Our target was a cyclic nucleotide-binding domain-containing protein from Bacteroidota.

Target sequence: MKELIAFVEKFGSLNEHEKDIIGSLFKHTLIAKGEYFVECGSISKRIAFVEDGVFRSVYYNKKGDDFTRYFIYEGRFIGDLHNFQLQAPSDDCIEAVTDASIWYIDRENFSTLEQQVSTWPLLISKLYAFVAESKLKMASTMKNLDASERYELFLGHYPGLANRVPLSMLASYLGITASSLSRIRRTTEN

Starting minibinder: MDFDDYRSPMEAYENADEDLVEELKEAVKELKEAIANGASKEELKKLASKVAILQKKIFGTSF

A model of the two together, with the target as the first chain:
Amino acid sequence: MKELIAFVEKFGSLNEHEKDIIGSLFKHTLIAKGEYFVECGSISKRIAFVEDGVFRSVYYNKKGDDFTRYFIYEGRFIGDLHNFQLQAPSDDCIEAVTDASIWYIDRENFSTLEQQVSTWPLLISKLYAFVAESKLKMASTMKNLDASERYELFLGHYPGLANRVPLSMLASYLGITASSLSRIRRTTEN
Amino acid sequence: MDFDDYRSPMEAYENADEDLVEELKEAVKELKEAIANGASKEELKKLASKVAILQKKIFGTSF
């Protein structure tokens, strides 16, 4: 809970009453490795903050091949916030890559949060801008990099994450083959 | 953009229409300006929704 409050406070100040409201509306649970926080094609019913563990956003094509869109780990929110607010089905699913613990909020409690914490819409707007800007910057930077340079950027931006996820998922995220990533890791670790 | 063929965020970005990418950049800038200027909750929600829609079109996710 401290980490959730600290993350939200990056986007604006919270008084002790507001922190108590947030702490009362989020619930704690465990997610086992390989379980889904959001099942593919289901209505997004929750958003959550990662206390411990690694998740991925994954997309399955019509042939059933999986594609890793991004990783989410400790100190980040998970969920399809847009479709959660719209009560709409999600196009992708959120899978636990490791055993994990989360703080989650359902739609009823999220609505209560917006009513009782008057600054919450502002905080969420800042979060949206931050996430979109971060994705644009990362994609723009990696566009001009070869496979080895993309991997080095990932290592620098996400310390320790490469050793916590399967090689195939990381290769999918970087847009390269698992064989290419295996060679690059061998060279880089030397 | 056919999301069925996406493999990564970089492939989604590389295959996106340049006009759509620029539209997202302008939407983020507009939202940041509205935040800095103390826009109303309703205006912020509208601008944030625009960012979310464009982000989904380009990257396949709204978050």
């Amino acid at each position: 809970m401290k980490e959730l409050i600290a993350f939200v406070e990056k986007f604006g100040s919270l008084n002790e009453h507001e922190k108590d409201i947030i702490g009362s509306l989020f619930k704690h649970t465990l997610i086992a490795k390989g379980e889904y926080f959001v099942e593919c094609g289901s209505i997004s019913k929750r958003i959550a903050f990662v206390e411990d563990g690694v998740f991925r956003s994954v997309y399955y094509n019509k042939k059933g091949d999986d594609f890793t869109r991004y990783f989410i780990y400790e100190g980040r929110f998970i969920g399809d916030l847009h479709n959660f607010q719209l009560q709409a089905p999600s196009d992708d699913c959120i899978e636990a890559v490791t055993d994990a613990s989360i703080w989650y909020i359902d739609r009823e409690n999220f609505s209560t949060l917006e009513q009782q914490v008057s600054t919450w819409p502002l905080l969420i707007s800042k979060l949206y801008a931050f996430v979109a800007e971060s994705k644009l910057k990362m994609a723009s930077t990696m566009k001009n990099l070869d496979a080895s340079e993309r991997y080095e950027l990932f290592l620098g931006h996400y310390p320790g994450l490469a050793n916590r996820v399967p090689l195939s998922m990381l290769a999918s995220y970087l847009g390269i083959t698992a064989s290419s990533l295996s060679r690059i890791r061998r060279t880089t670790e030397n | 953009m056919d999301f069925d063929d996406y493999r990564s965020p970089m492939e989604a970005y590389e295959n996106a229409d340049e006009d759509l990418v620029e539209e997202l950049k302008e939407a983020v800038k507009e939202l940041k300006e509205a935040i800095a200027n103390g826009a109303s909750k309703e205006e912020l929600k509208k601008l944030a929704s625009k960012v979310a829609i464009l982000q989904k079109k380009i990257f396949g996710t709204s978050f």

Every structure and binding outcome here was predicted by computer, and none was measured in an assay.

## Round 1

We began with L44F + F63W. The binder's Leu44 rested on target Leu122, and its terminal Phe63 on target Phe77 and Leu81. After these swaps, the binder likely bound as before.

Phe44 met target Ser125 and Tyr128, while Trp63 reached target Gly79, Leu81, Tyr128 and Val131. The larger rings apparently fitted without net benefit, so the starting design remained the current lead.

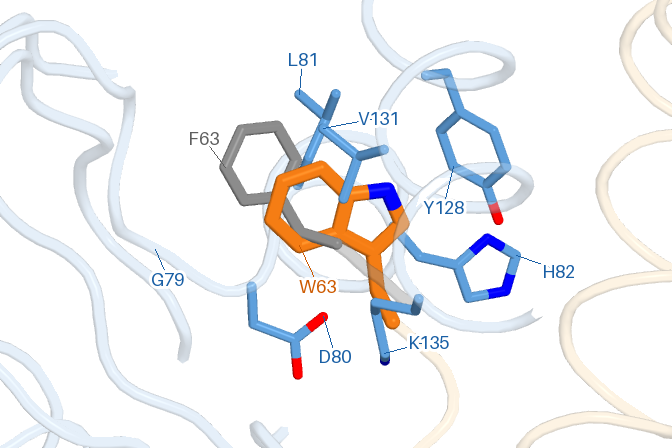
F63W near target Leu81, Tyr128 and Val131, with the old side chain gray, the new one orange and target residues blue. Only one of the repeated predictions is pictured each time, with dashes for its possible hydrogen bonds; the description keeps to bonds found in a majority of the models.

## Round 2

Next came Y6D + K56L. Binder Tyr6 grazed target Phe67, and binder Lys56 formed a salt bridge with target Asp91. The pair likely made binding neither tighter nor looser.

Leu56 still touched target Asp91, while Asp6 paired with target Lys63. Either the old bridge was dispensable or the new one compensated.

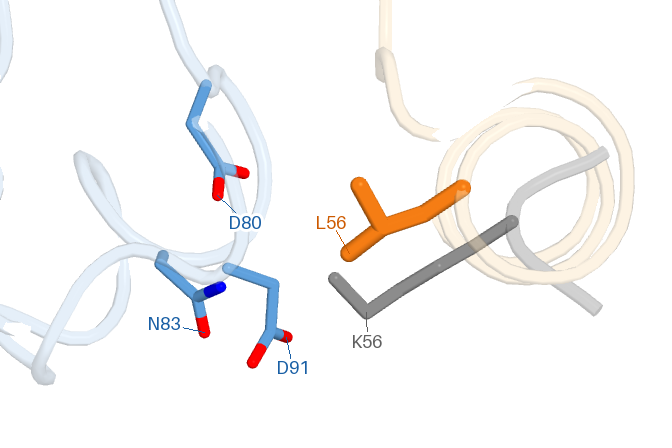
K56L beside target Asp80, Asn83 and Asp91.

## Round 3

K56E + F59Y changed that same lysine, along with binder Phe59, which lay against target Lys135, Leu136 and Ala139. Predicted binding went down.

Glu56 put a negative charge beside target Asp91, and Tyr59 kept only target Lys135. Both repulsion and lost hydrophobic contact could have contributed.

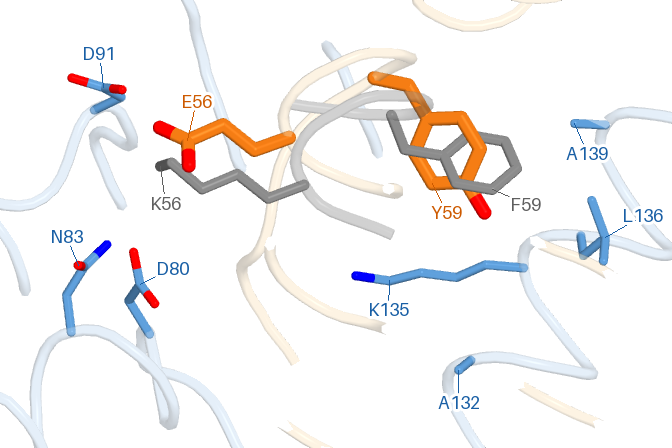
K56E + F59Y with target Asp91, Lys135, Leu136 and Ala139.

## Round 4

In F3E + E11R, binder Phe3 had only brushed target Tyr59 and Arg69, and binder Glu11 had no lasting partner. Predicted affinity was higher, and this became the current lead.

Glu3, in the opening loop, touched target Asn61. Arg11, in the first helix, hydrogen-bonded to the backbone of target Gly175. Arginine's long, hydrogen-donating side chain suits a backbone carbonyl, though either swap could explain the gain.

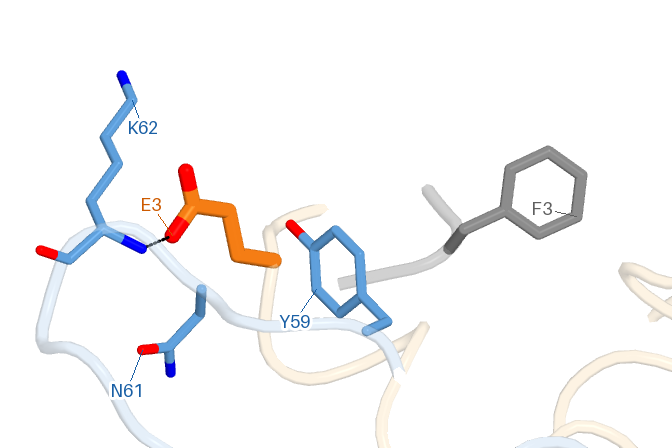
F3E near target Tyr59, Asn61 and Lys62, with the old binder overlaid on the new pose.

## Round 5

On that background came R7F + F63L. Binder Arg7 had no consistent contact, while binder Phe63 nestled among hydrophobic target residues including Ile47, Phe77, Leu81 and Leu127. After the swaps, the binder likely bound about as well as the current lead.

Leu63 kept target Leu81, Leu127 and a backbone hydrogen bond to target Lys135. Phe7 found target Tyr59 and Phe67, perhaps offsetting leucine's smaller footprint.

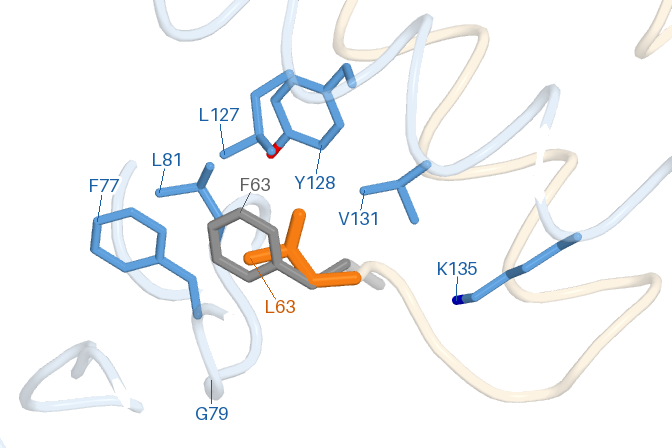
F63L among target Phe77, Leu81, Leu127 and Tyr128.

## Round 6

D4F + F63L shrank the same nestled ring and replaced binder Asp4, which by now had no stable partner. This likely made the binder neither tighter nor looser.

Leu63 behaved as before, and Phe4 reached target Asp146, Arg150 and Ile176. The neighboring binder loop gained backbone hydrogen bonds but left target Tyr59 and Asn61, suggesting an even trade.

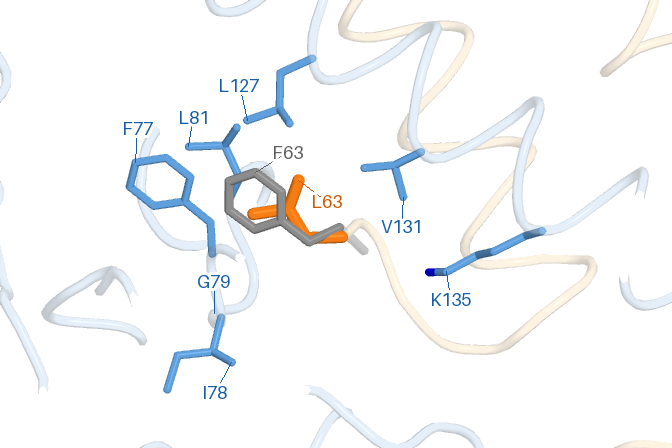
F63L with target Phe77, Ile78, Leu81 and Leu127.

## Round 7

R7L + I35V altered the binder's unengaged Arg7 and its second-helix Ile35, which sat against target Leu122, Ser125 and Lys126. Modelled binding fell.

Leu7 merely skimmed target Phe67, and Val35 lost target Ser125. Isoleucine's extra carbon may have filled useful space, although neither swap was tested alone.

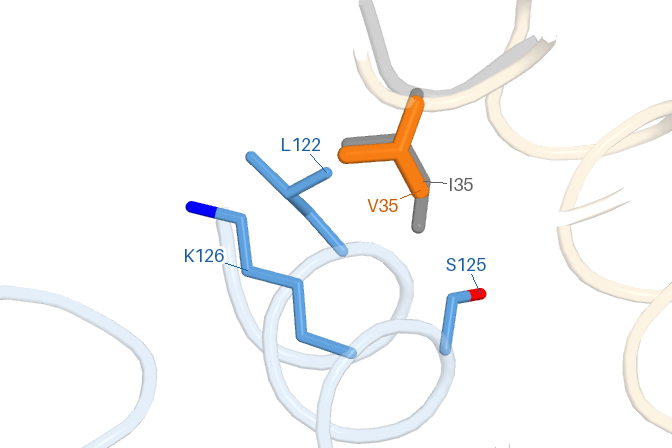
I35V against target Leu122, Ser125 and Lys126.

## Round 8

D4M + E14F replaced the binder's idle Asp4 and its Glu14, which was salt-bridged to target Arg150. Expected affinity was similar to the current lead's.

Met4 found no partner. Phe14 lay against target Met142 and Lys143, so nonpolar contact may have substituted for the charge pair.

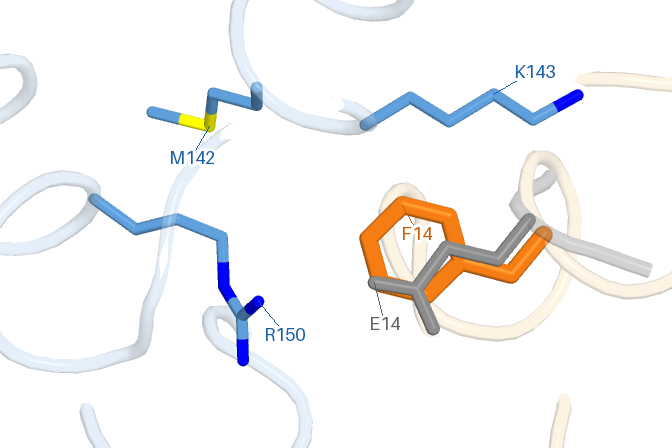
E14F near target Met142, Lys143 and Arg150.

## Round 9

Then came E3R + G60R, both in binder loops. Glu3 had touched target Asn61, and Gly60 had grazed target Ser57, Arg69 and Asp92. Predicted binding stayed put.

Arg3 held on to nothing, and Arg60 only brushed target Arg69 and Asp92. Neither charge seemed engaged enough to matter.

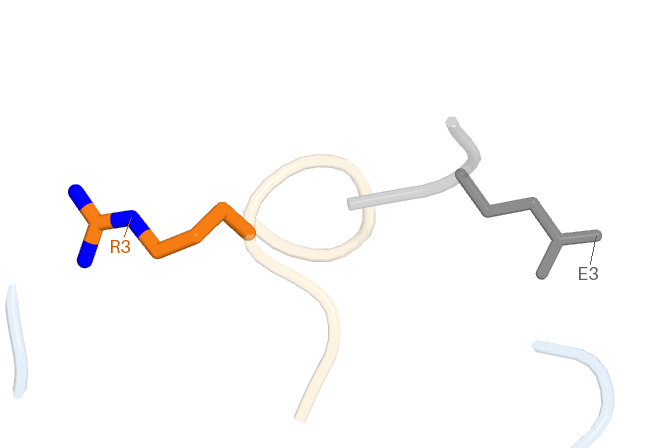
E3R, with the old binder overlaid on the new pose and no target residue near enough to draw.

## Round 10

M10I + E14K changed the binder's first helix, where Met10 touched target Met142 and Tyr173, and Glu14 paired with target Arg150. After the swaps, the binder likely bound much as before.

Ile10 contacted target Met142, Arg150 and Leu174. Lys14 leaned on target Lys143, near the like charge of target Arg150. Fresh contacts from binder Pro9 and Tyr13 may have cushioned any repulsion.

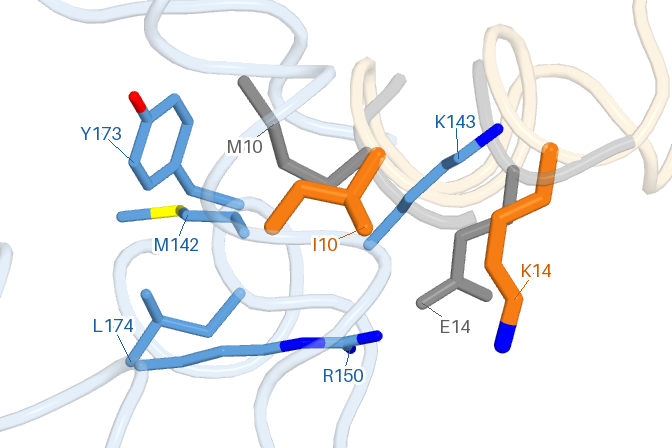
M10I + E14K with target Met142, Lys143, Arg150, Tyr173 and Leu174.

## Round 11

L24F + L44I replaced two binder leucines, Leu24 on target Leu136 and Leu44 on target Leu122. The pair likely made a far looser binder.

Phe24 added target Ala132, but Ile44 scarcely reached the target, and binder Leu31, Lys41 and Lys45 lost contacts. The bulky ring or isoleucine's branch near the backbone may have unseated the second and third helices.

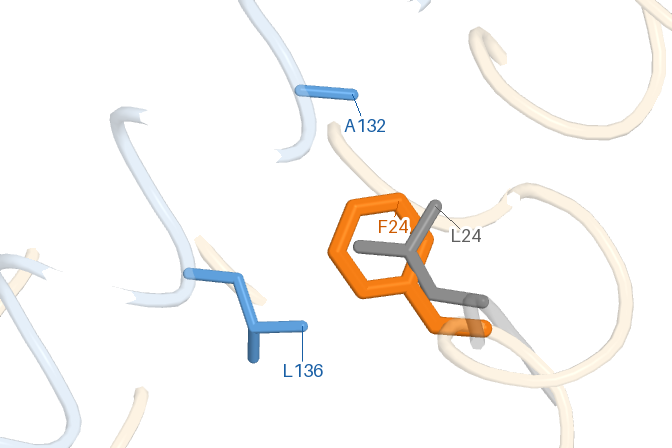
L24F beside target Ala132 and Leu136.

## Round 12

Before Y6M + F59L, binder Tyr6 touched target Tyr59, and binder Phe59 covered target Lys135, Leu136 and Ala139. With the swaps, computed binding dropped.

Met6 made no lasting contact, and Leu59 kept only target Lys135. That echoed round 3, suggesting that phenylalanine fitted this patch best, though each round included another swap.

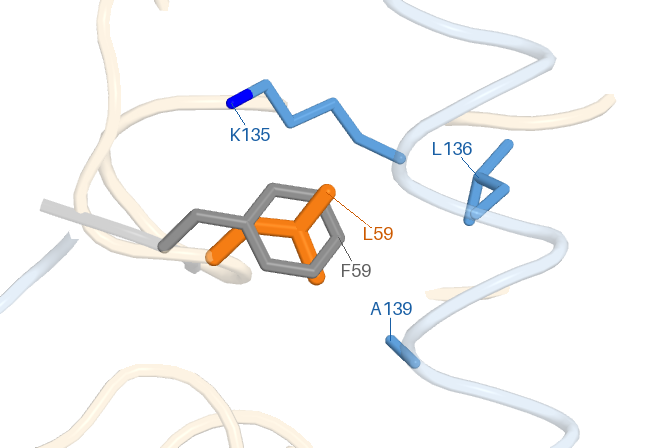
F59L against target Lys135, Leu136 and Ala139.

## Round 13

E18D + K32G altered the binder's second helix. Glu18 had skimmed target Lys143, and Lys32 had formed a salt bridge with target Glu133. Predicted affinity was far lower.

Neither replacement held on to the target. Glycine removed the charge pair and tends to destabilize helices, which offers a plausible explanation without excluding a cost from Asp18.

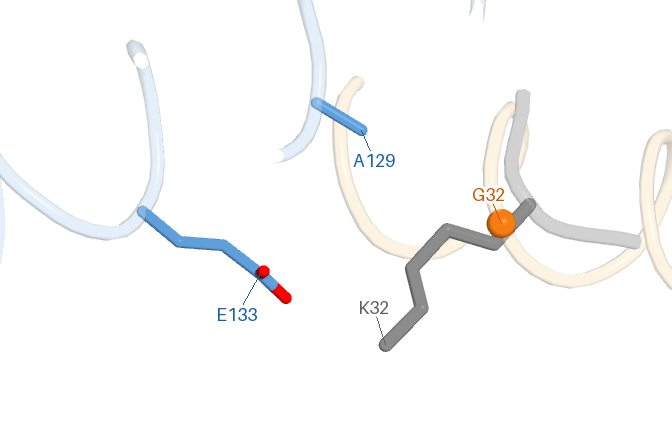
K32G near target Ala129 and Glu133.

## Round 14

D4F + P9D replaced the binder's unpartnered Asp4 and its first-helix Pro9, which rested on target Arg69. After these swaps, the binder likely bound far more tightly, and it became the current lead.

Phe4 made no stable contact. Asp9 formed a backbone-to-backbone hydrogen bond with target Arg69, touched target Tyr70 and salt-bridged to target Lys135. Unlike proline, aspartate offers both a backbone NH and a negative charge. That could explain the gain, although P9D was never tested alone.

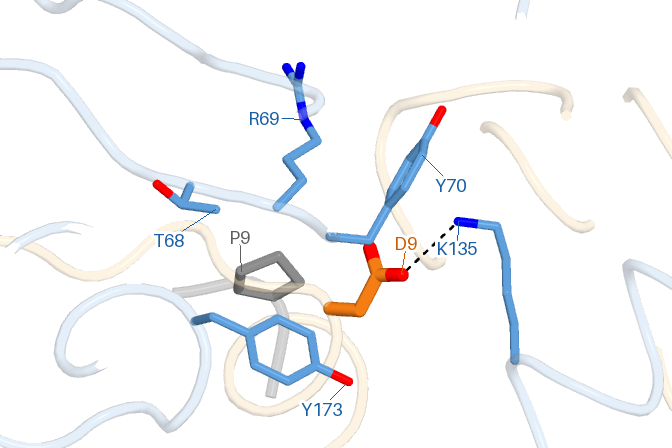
P9D among target Arg69, Tyr70 and Lys135.

## Round 15

S49N + K56H changed the binder's third helix, where Ser49 grazed target His82 and Lys56 paired with target Asp91. Predicted binding fell sharply.

Asn49 only brushed target Gln85, and His56 hydrogen-bonded to target Asp91. Shorter, mostly neutral histidine may suit that acid poorly, but leucine was tolerated in round 2, so the lost bridge did not fully explain the drop.

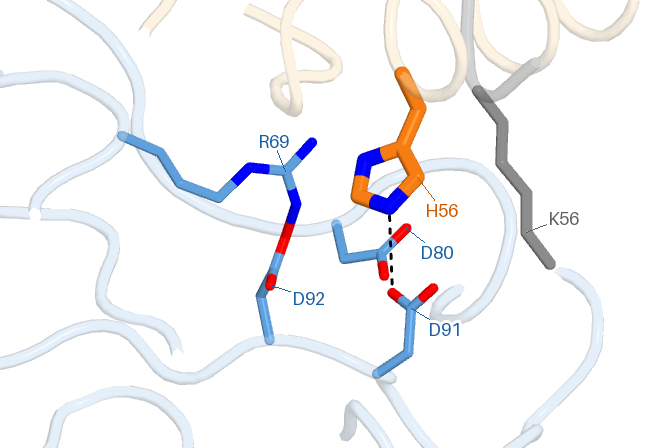
K56H with target Arg69, Asp80, Asp91 and Asp92.

## Round 16

In E3G + L44S, binder Glu3 no longer had a partner, and binder Leu44 now lay against target Ser125. Expected affinity was far lower than the current lead's.

Gly3 stayed unengaged, and Ser44 made a backbone hydrogen bond with target Ser125, while binder Asp9 and Met10 lost contacts. Losing leucine's hydrophobic bulk, or loosening the loop with glycine, may have shifted the fit.

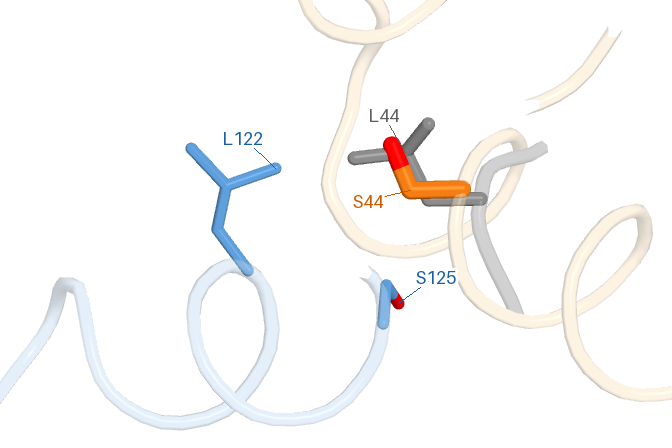
L44S beside target Leu122 and Ser125.

## What the predictions favored

The best design carried F3E + E11R and D4F + P9D, and was predicted to bind far better than the start.

Final sequence: MDEFDYRSDMRAYENADEDLVEELKEAVKELKEAIANGASKEELKKLASKVAILQKKIFGTSF

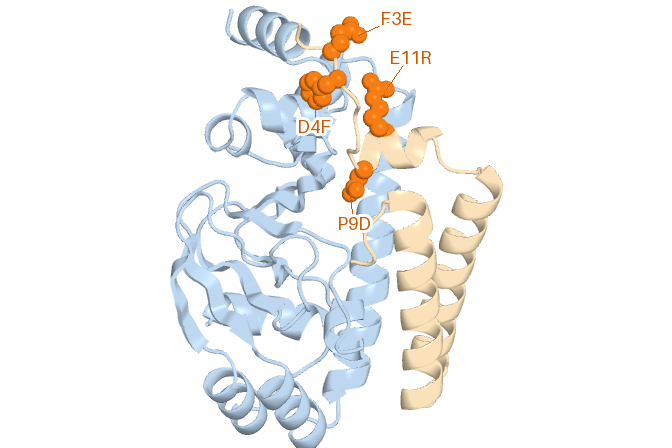
The final complex, with the target pale blue, the binder pale orange and side chains changed from the start as orange spheres.

So what did this target want? In the binder's first helix, the predictions favored aspartate at 9, facing target Arg69 and Lys135, and arginine at 11, reaching the backbone of target Gly175. They favored keeping a closely fitted hydrophobic face: Leu24 and Phe59 against target Leu136, and Ile35 and Leu44 around target Leu122 and Ser125. They also favored binder lysines at 32 and 56, opposite target Glu133 and Asp91. Binder position 63 accepted several large hydrophobic side chains, 10 accepted methionine or isoleucine, and 14 tolerated quite different chemistry.

Because swaps came in pairs, each preference remained an inference. With that caution, the predictions argued against phenylalanine at binder position 24, glycine at 32, valine at 35, isoleucine or serine at 44, glutamate or histidine at 56, and tyrosine or leucine at 59.